# An antibody Fv against a Fodinibius TIGR03067 domain-containing protein

Target: MKYLILLLVCVAVSCQSNDQRLEEGRWIGSLSPMSHPDMENPVAYAVSYNENDELEIILIGPSGDPIQTRKPELKADTLTFSFKEPEEQVFLNCKLVREQSAFSGKCTDMEGKWAQFTMNPPQ

Starting heavy (HC) and light (LC) chains, each numbered sequentially: VH: EVKLVESGGGLVKLGGSLKLSCAASGFTFSDYRMSWVRQTPEKRLELVAAISRGGSYTYYPDTVKGLFTISRDNAKNTLYLQMSRLKSEDTALYYCTRVDSEGFFFSIIDYWGQGTSVTVSS VL: DIVLTQSTSSLSASLGDRVTITCRASQDIFKNLSWYQQRPDGTVKLLIYYASRLHSGVPSRFSGSGSGTDYSLTITNLEQEDIATYFCQQKNWNRYLTFGGGTKLEIK

The two are predicted to dock like this:
Amino acid sequence: MKYLILLLVCVAVSCQSNDQRLEEGRWIGSLSPMSHPDMENPVAYAVSYNENDELEIILIGPSGDPIQTRKPELKADTLTFSFKEPEEQVFLNCKLVREQSAFSGKCTDMEGKWAQFTMNPPQ
Amino acid sequence: EVKLVESGGGLVKLGGSLKLSCAASGFTFSDYRMSWVRQTPEKRLELVAAISRGGSYTYYPDTVKGLFTISRDNAKNTLYLQMSRLKSEDTALYYCTRVDSEGFFFSIIDYWGQGTSVTVSS
Amino acid sequence: DIVLTQSTSSLSASLGDRVTITCRASQDIFKNLSWYQQRPDGTVKLLIYYASRLHSGVPSRFSGSGSGTDYSLTITNLEQEDIATYFCQQKNWNRYLTFGGGTKLEIK
Repeated sequence: MKYLILLLVCVAVSCQSNDQRLEEGRWIGSLSPMSHPDMENPVAYAVSYNENDELEIILIGPSGDPIQTRKPELKADTLTFSFKEPEEQVFLNCKLVREQSAFSGKCTDMEGKWAQFTMNPPQ
Repeated sequence: EVKLVESGGGLVKLGGSLKLSCAASGFTFSDYRMSWVRQTPEKRLELVAAISRGGSYTYYPDTVKGLFTISRDNAKNTLYLQMSRLKSEDTALYYCTRVDSEGFFFSIIDYWGQGTSVTVSS
Repeated sequence: DIVLTQSTSSLSASLGDRVTITCRASQDIFKNLSWYQQRPDGTVKLLIYYASRLHSGVPSRFSGSGSGTDYSLTITNLEQEDIATYFCQQKNWNRYLTFGGGTKLEIK
């Protein structure tokens, strides 16, 4: 009985140590504005970790131009980041929530307008 | 009925300045992004400035950045374009345009004014 | 920049005809394409957005189609008031808005 309890605790602790990393690589998703949900456009996410083991996410739009995100952070099941849209010169704050292996949620501008974003793991 | 009426165009010398106005009516002006589109003598259409609903965010293509300034007065339902150091290539018909703000990044220009003509002479 | 090419700059047709105006993008624009009508007096109106969506108040004889890089505007049962120049326009979420060069439609 004592060994079974210790084994369960070690397994639980070991399983939790890997929950906070995103799979590195190309994540694929879509975005659609709140008023025009059928106007879906592709978005890709280049996910990596730098020399200091800090999360980096680069958005790649349909034309292929990269947009560096600011302050990407995964906290439990919630991924947050912000970015600047070049033509409108606005910052967007994104909050995506994990469901299984994928994330989905909203990117919202400073005036409260938002678009739905999805982010699916590589492959 | 959505209405956009531009004014302030005319003849101006090289290096001069001009301020265009656009009076808006028939809709809630502050709910919409706005822009200026010009048509050159060669009939090409070009976006030259855009502004957010509250006026805090602006866009300019490189050709006019630092030379043109878009602004809006939501209390007066008026859009403006201040043009400075005008060049011959700025000769065009300037349209005030309304952008469907529900398109987010997908700029759908749903209403155009009649245009105001700007001629830059040497 | 994304270039839109309207290969036909001028087109003549008869009343009642069916005409098709084309627009080609330099890369995939994922149906983010609008069509505008500029009448001879300079008035401009939105006809089609998102490649195929008819704007409110536009006659049903106008239609749009296409995907990827190739798009078209079709006018059936051509009427005198359809004398105009037709422009395509694109805007992707991370690129600057651009217009095609226009196609002038004349009635024989």

The structures and the effects of every swap are computed predictions, not measurements.

## The tip of HC CDR3

With HC phenylalanine 105 to tyrosine, the predicted association seems to hold. The phenylalanine lies against the target's Leu31, Phe83, Glu85, Leu92 and Phe117. The more polar tyrosine moves to target Pro33 and Ala115 and hydrogen-bonds to the Trp114 backbone, apparently an even trade. The starting design remains the parent sequence.

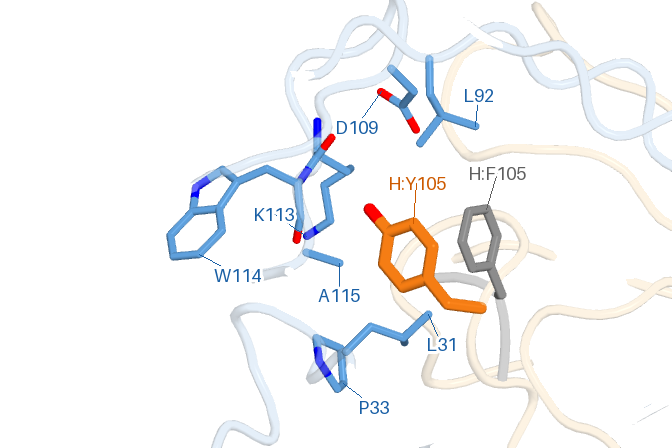
HC phenylalanine 105 to tyrosine, old side chain gray and new orange, with target residues including Leu31, Pro33 and Trp114 in blue. Here and below, any dashes link polar atoms that lie close in one sampled model; the text follows the consensus of the predictions, so the two can differ.

In simulations, the HC phenylalanine 105 to serine variant binds as favorably as the parent sequence. Serine only grazes target Leu31, but HC Phe104 takes over target Phe83, Glu85 and Phe117. One ring probably covers for the other. Neither swap at HC 105 is kept.

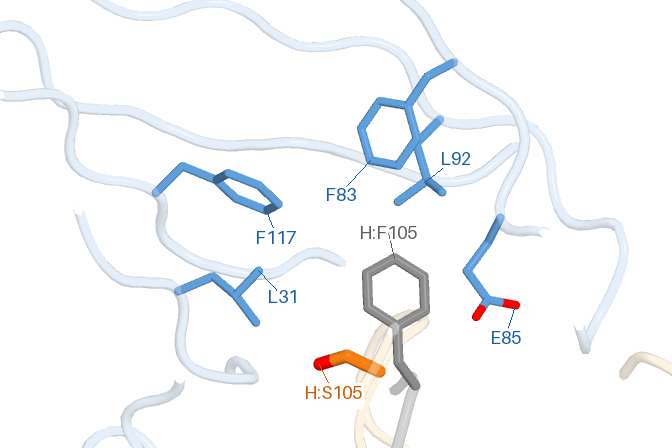
HC phenylalanine 105 to serine, with target Leu31, Phe83, Leu92 and Phe117.

## The LC loops

For the LC asparagine 94 to leucine variant, we'd expect binding on par with the parent sequence's. A hydrogen bond to the target's Asp65 backbone gives way to packing against Asp65 and Pro86, while contact with Ile67 persists. The exchange seems balanced and is not adopted.

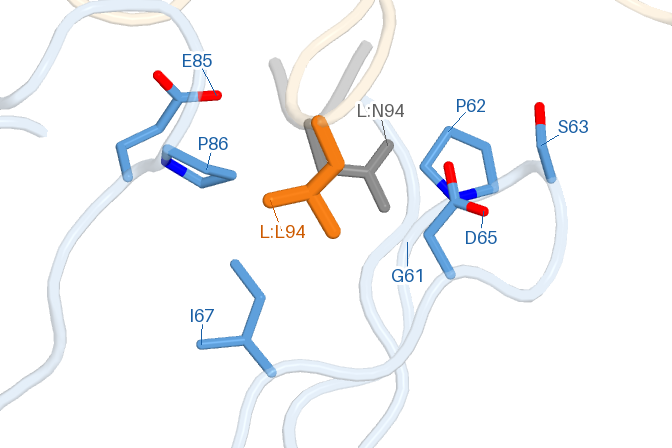
LC asparagine 94 to leucine, with target Asp65, Ile67 and Pro86.

The thing to know about LC phenylalanine 30 to leucine with LC tyrosine 50 to histidine is that the pair weakens the predicted interaction. LC Leu30 keeps target Pro42 but loses Pro62. LC His50 keeps target Met39 but loses the hydrogen bond to the Asp38 backbone. Shorter reach may be the cause, though neither swap is tested alone. Both are dropped.

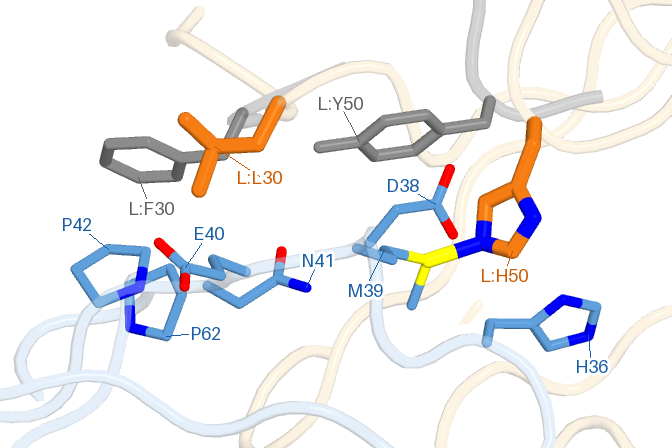
LC phenylalanine 30 to leucine and tyrosine 50 to histidine, with target Asp38, Met39, Pro42 and Pro62.

With LC leucine 97 to phenylalanine, the modelled association appears unchanged. Leucine only brushes target Glu87, and phenylalanine finds no lasting contact, so little seems at stake here. Leucine stays.

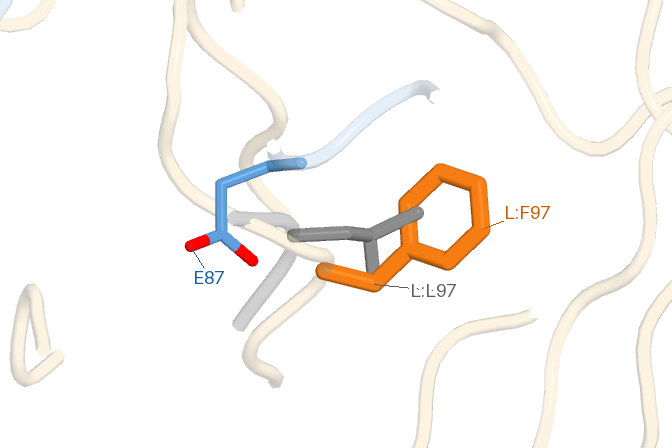
LC leucine 97 to phenylalanine, with target Glu87.

## Around target Glu111 and Met39

In simulations, the HC serine 52 to alanine variant binds about as well as the parent sequence. This CDR2 serine scarcely reaches target Glu111, and alanine has no steady partner, suggesting that the hydroxyl contributes little. The swap is set aside.

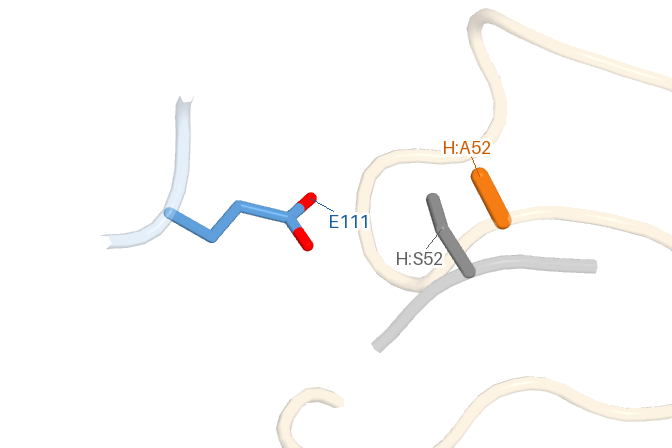
HC serine 52 to alanine, with target Glu111.

For the LC asparagine 32 to methionine variant, we'd expect binding to match the parent sequence's. The CDR1 amide hydrogen-bonds to target Asn41, whereas the flexible, nonpolar methionine rests against Met39 and Asn41. Packing may repay the lost bond, and asparagine is retained.

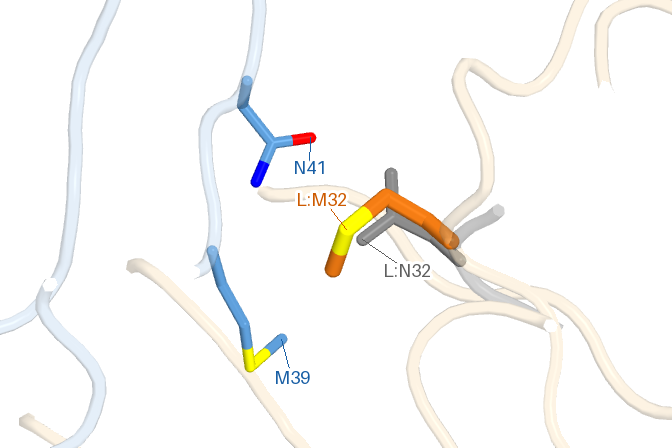
LC asparagine 32 to methionine, with target Met39 and Asn41.

HC isoleucine 108 to tyrosine leaves the predicted interaction much as it is. Isoleucine, in CDR3, makes a hydrophobic contact with target Met39, while tyrosine merely skims His36. That contact appears dispensable, but the parent sequence stands.

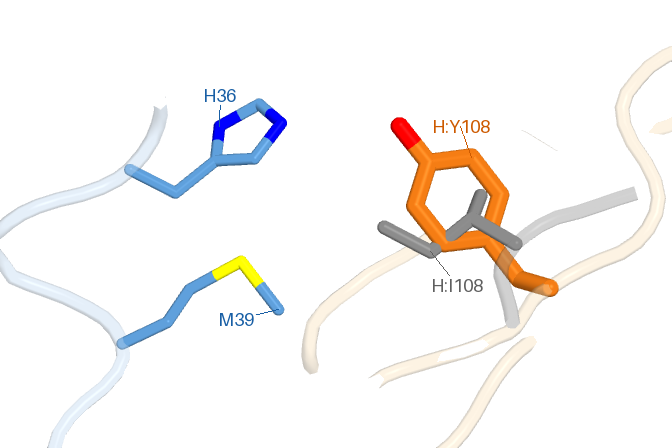
HC isoleucine 108 to tyrosine, with target His36 and Met39.

With LC asparagine 32 to aspartate and LC lysine 91 to tyrosine, the predicted association seems to deteriorate sharply. In the parent sequence, LC Asn32 bonds to target Asn41, and LC Lys91 forms salt bridges with target Glu85 and Glu87. The variant has no reliable pose to inspect. Removing a positive charge and adding a negative one plausibly suits this acidic surface poorly, but the two effects cannot be separated. Both swaps are discarded.

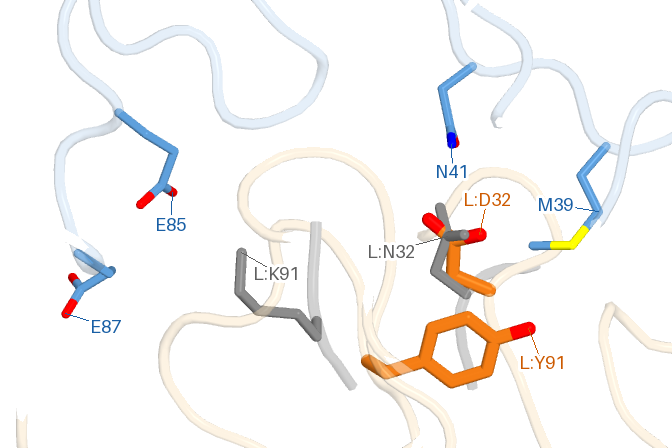
LC asparagine 32 to aspartate and lysine 91 to tyrosine, with target Asn41, Glu85 and Glu87.

## HC CDR3 and CDR2

In simulations, the HC glycine 103 to serine variant binds as favorably as the parent sequence. Both residues sit just within reach of target Pro33 and His36, and the added hydroxyl finds no bonding partner. Serine is not carried forward.

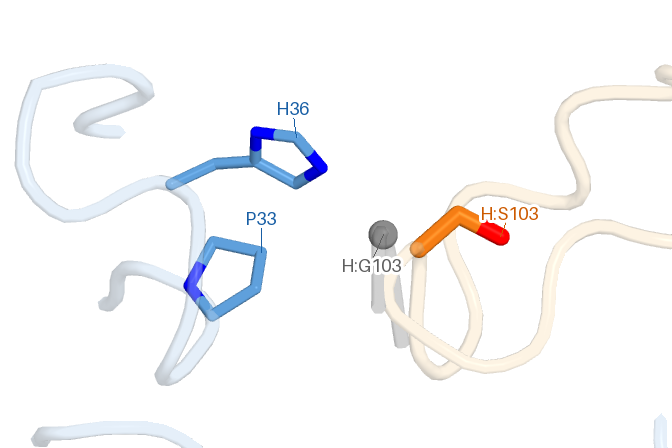
HC glycine 103 to serine, with target Pro33 and His36.

For the variant combining HC glycine 54 to arginine and HC tyrosine 57 to phenylalanine, we'd expect binding similar to the parent sequence's. Arginine replaces a backbone hydrogen bond to target Glu111 with a salt bridge. Phenylalanine keeps target Gln89 and Val90 but exchanges Met110 for Glu88. Gains and losses may cancel, and neither swap is kept.

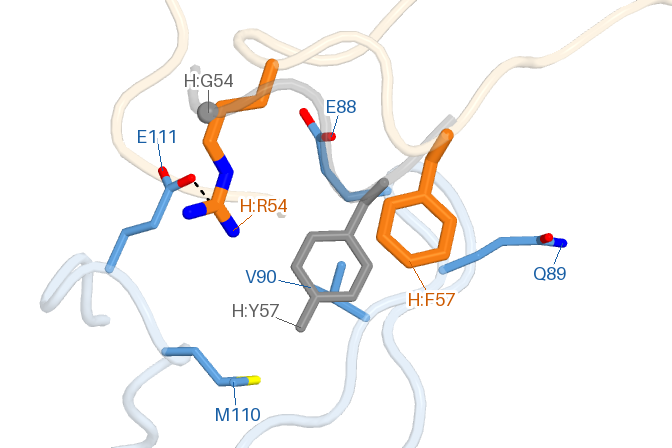
HC glycine 54 to arginine and tyrosine 57 to phenylalanine, with target Val90, Met110 and Glu111.

The thing to know about HC glycine 103 to phenylalanine is that it strengthens the predicted interaction. Glycine grazes target Pro33 and His36, and the new ring only grazes Pro33, so direct contacts do not explain the gain. A bulky residue may reshape the loop in a way that serine does not. This variant becomes the parent sequence.

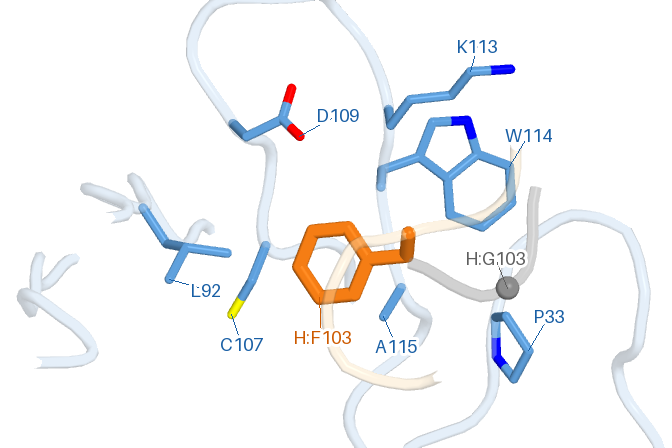
HC glycine 103 to phenylalanine, the old binder laid onto the new pose, with target Pro33, Leu92, Lys113 and Trp114.

With HC serine 52 to alanine on this new background, the predicted association seems to hold. Serine now hydrogen-bonds to target Glu111, which alanine cannot match with its methyl group. Even so, the bond seems to count for little. Serine stays.

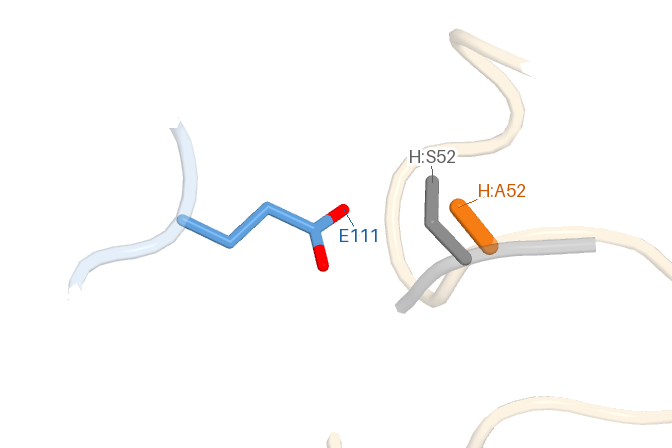
HC serine 52 to alanine, with target Glu111.

In simulations, the HC phenylalanine 104 to isoleucine variant binds on a level with the parent sequence. Contact shifts from target Leu92 to Lys113 and Trp114, and HC Phe103 settles against target Pro33. The loop appears able to redistribute its hydrophobic side chains. The swap is not taken up.

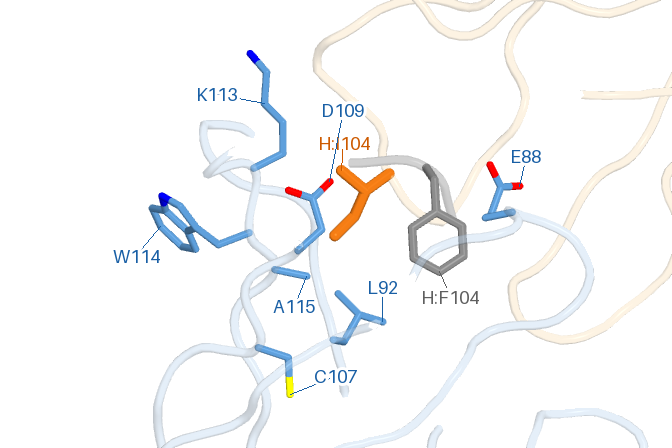
HC phenylalanine 104 to isoleucine, with target Leu92, Lys113 and Trp114.

## LC CDR3 and HC CDR2

For the LC asparagine 92 to leucine variant, we'd expect stronger binding than the parent sequence's. Leucine gives up a hydrogen bond to target Ser63 and remains against Pro62. A nonpolar side chain may suit the proline ring better, although no added contact accounts for the gain. The swap joins the parent sequence.

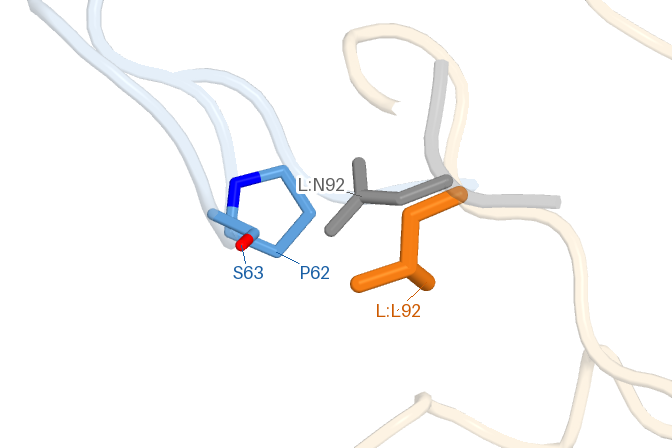
LC asparagine 92 to leucine, with target Pro62 and Ser63.

Together, HC arginine 53 to serine and LC asparagine 94 to glycine strengthen the predicted interaction. The arginine forms a salt bridge with target Glu111 but lies near the like-charged Lys113. Serine hydrogen-bonds to Glu111 without that repulsion.

On the LC, glycine loses the asparagine's packing on target Gly61 and its bond to the Ser63 backbone. Neighboring LC Trp93 leaves target Pro42 and Val43, gaining contact with Phe83 and hydrogen bonds to Ser63 and Glu85. Charge relief and a more flexible loop could both contribute, so neither swap earns sole credit. Both are carried forward.

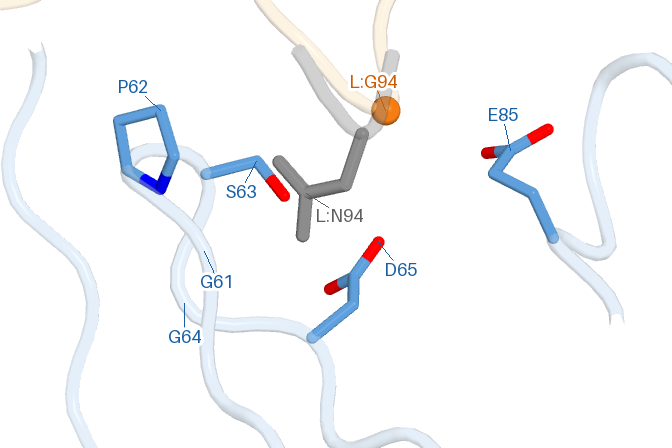
LC asparagine 94 to glycine, with target Gly61, Ser63, Asp65 and Glu85.

With HC tyrosine 57 to valine and LC tyrosine 96 to arginine, the modelled association seems to hold. Valine keeps target Val90 but loses Asp109 and Met110, including a hydrogen bond to the latter's backbone. Arginine only brushes target Glu87, where tyrosine packs, and forms no salt bridge. The contacts do not show why these losses cost so little. Neither swap is kept.

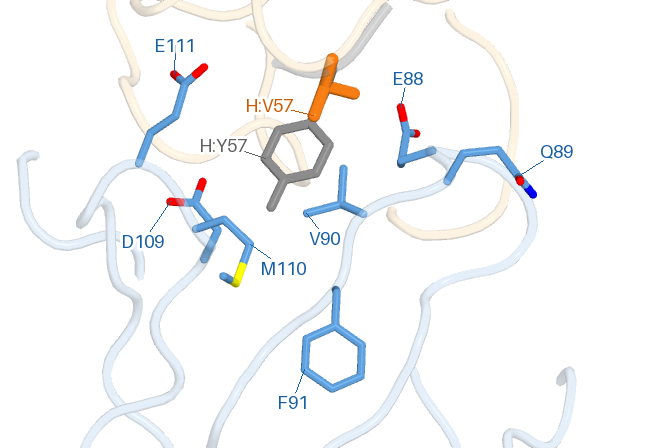
HC tyrosine 57 to valine, with target Val90, Asp109 and Met110.

## The whole interface

The best design carries HC Ser53, HC Phe103, LC Leu92 and LC Gly94. It is predicted to bind far better than the starting design, with a confidently modelled interface.

Final sequence: VH: EVKLVESGGGLVKLGGSLKLSCAASGFTFSDYRMSWVRQTPEKRLELVAAISSGGSYTYYPDTVKGLFTISRDNAKNTLYLQMSRLKSEDTALYYCTRVDSEFFFFSIIDYWGQGTSVTVSS VL: DIVLTQSTSSLSASLGDRVTITCRASQDIFKNLSWYQQRPDGTVKLLIYYASRLHSGVPSRFSGSGSGTDYSLTITNLEQEDIATYFCQQKLWGRYLTFGGGTKLEIK

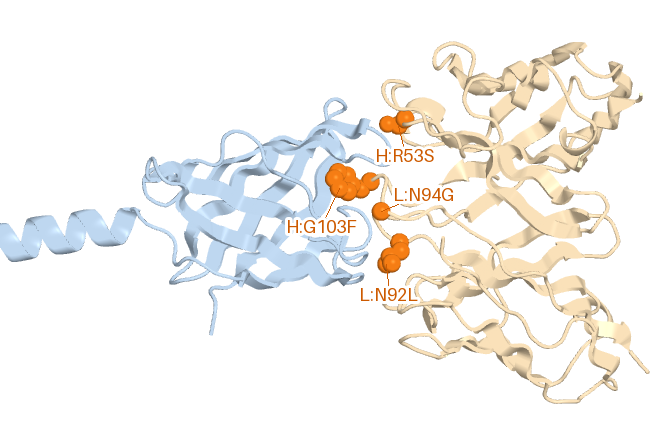
The final complex, target pale blue and binder pale orange, with side chains that differ from the start as orange spheres.

The predictions favor a cluster of hydrophobic side chains at HC 103 to 106, covering the target's strands around Leu31, Pro33 and Leu92. In the final model, HC Phe103 lies against target Leu92, Lys113, Trp114 and Ala115, a patch first occupied by HC Phe104. Single replacements at HC 104 or 105 are tolerated, perhaps because neighbors compensate.

Near target Pro62, the models favor nonpolar LC Leu92 beside the widely engaged LC Trp93. Around target Glu111, they favor small hydrogen-bonding residues, with serine at HC 53 tested only alongside glycine at LC 94. Salt bridges from HC Arg33, LC Arg53 and LC Arg95 meet target Glu88, Asp38 and Asp65, though these positions are never varied.

The predictions argue against shrinking the aromatic side chains at LC 30 and 50 together and, most strongly, against pairing aspartate at LC 32 with tyrosine in place of LC Lys91.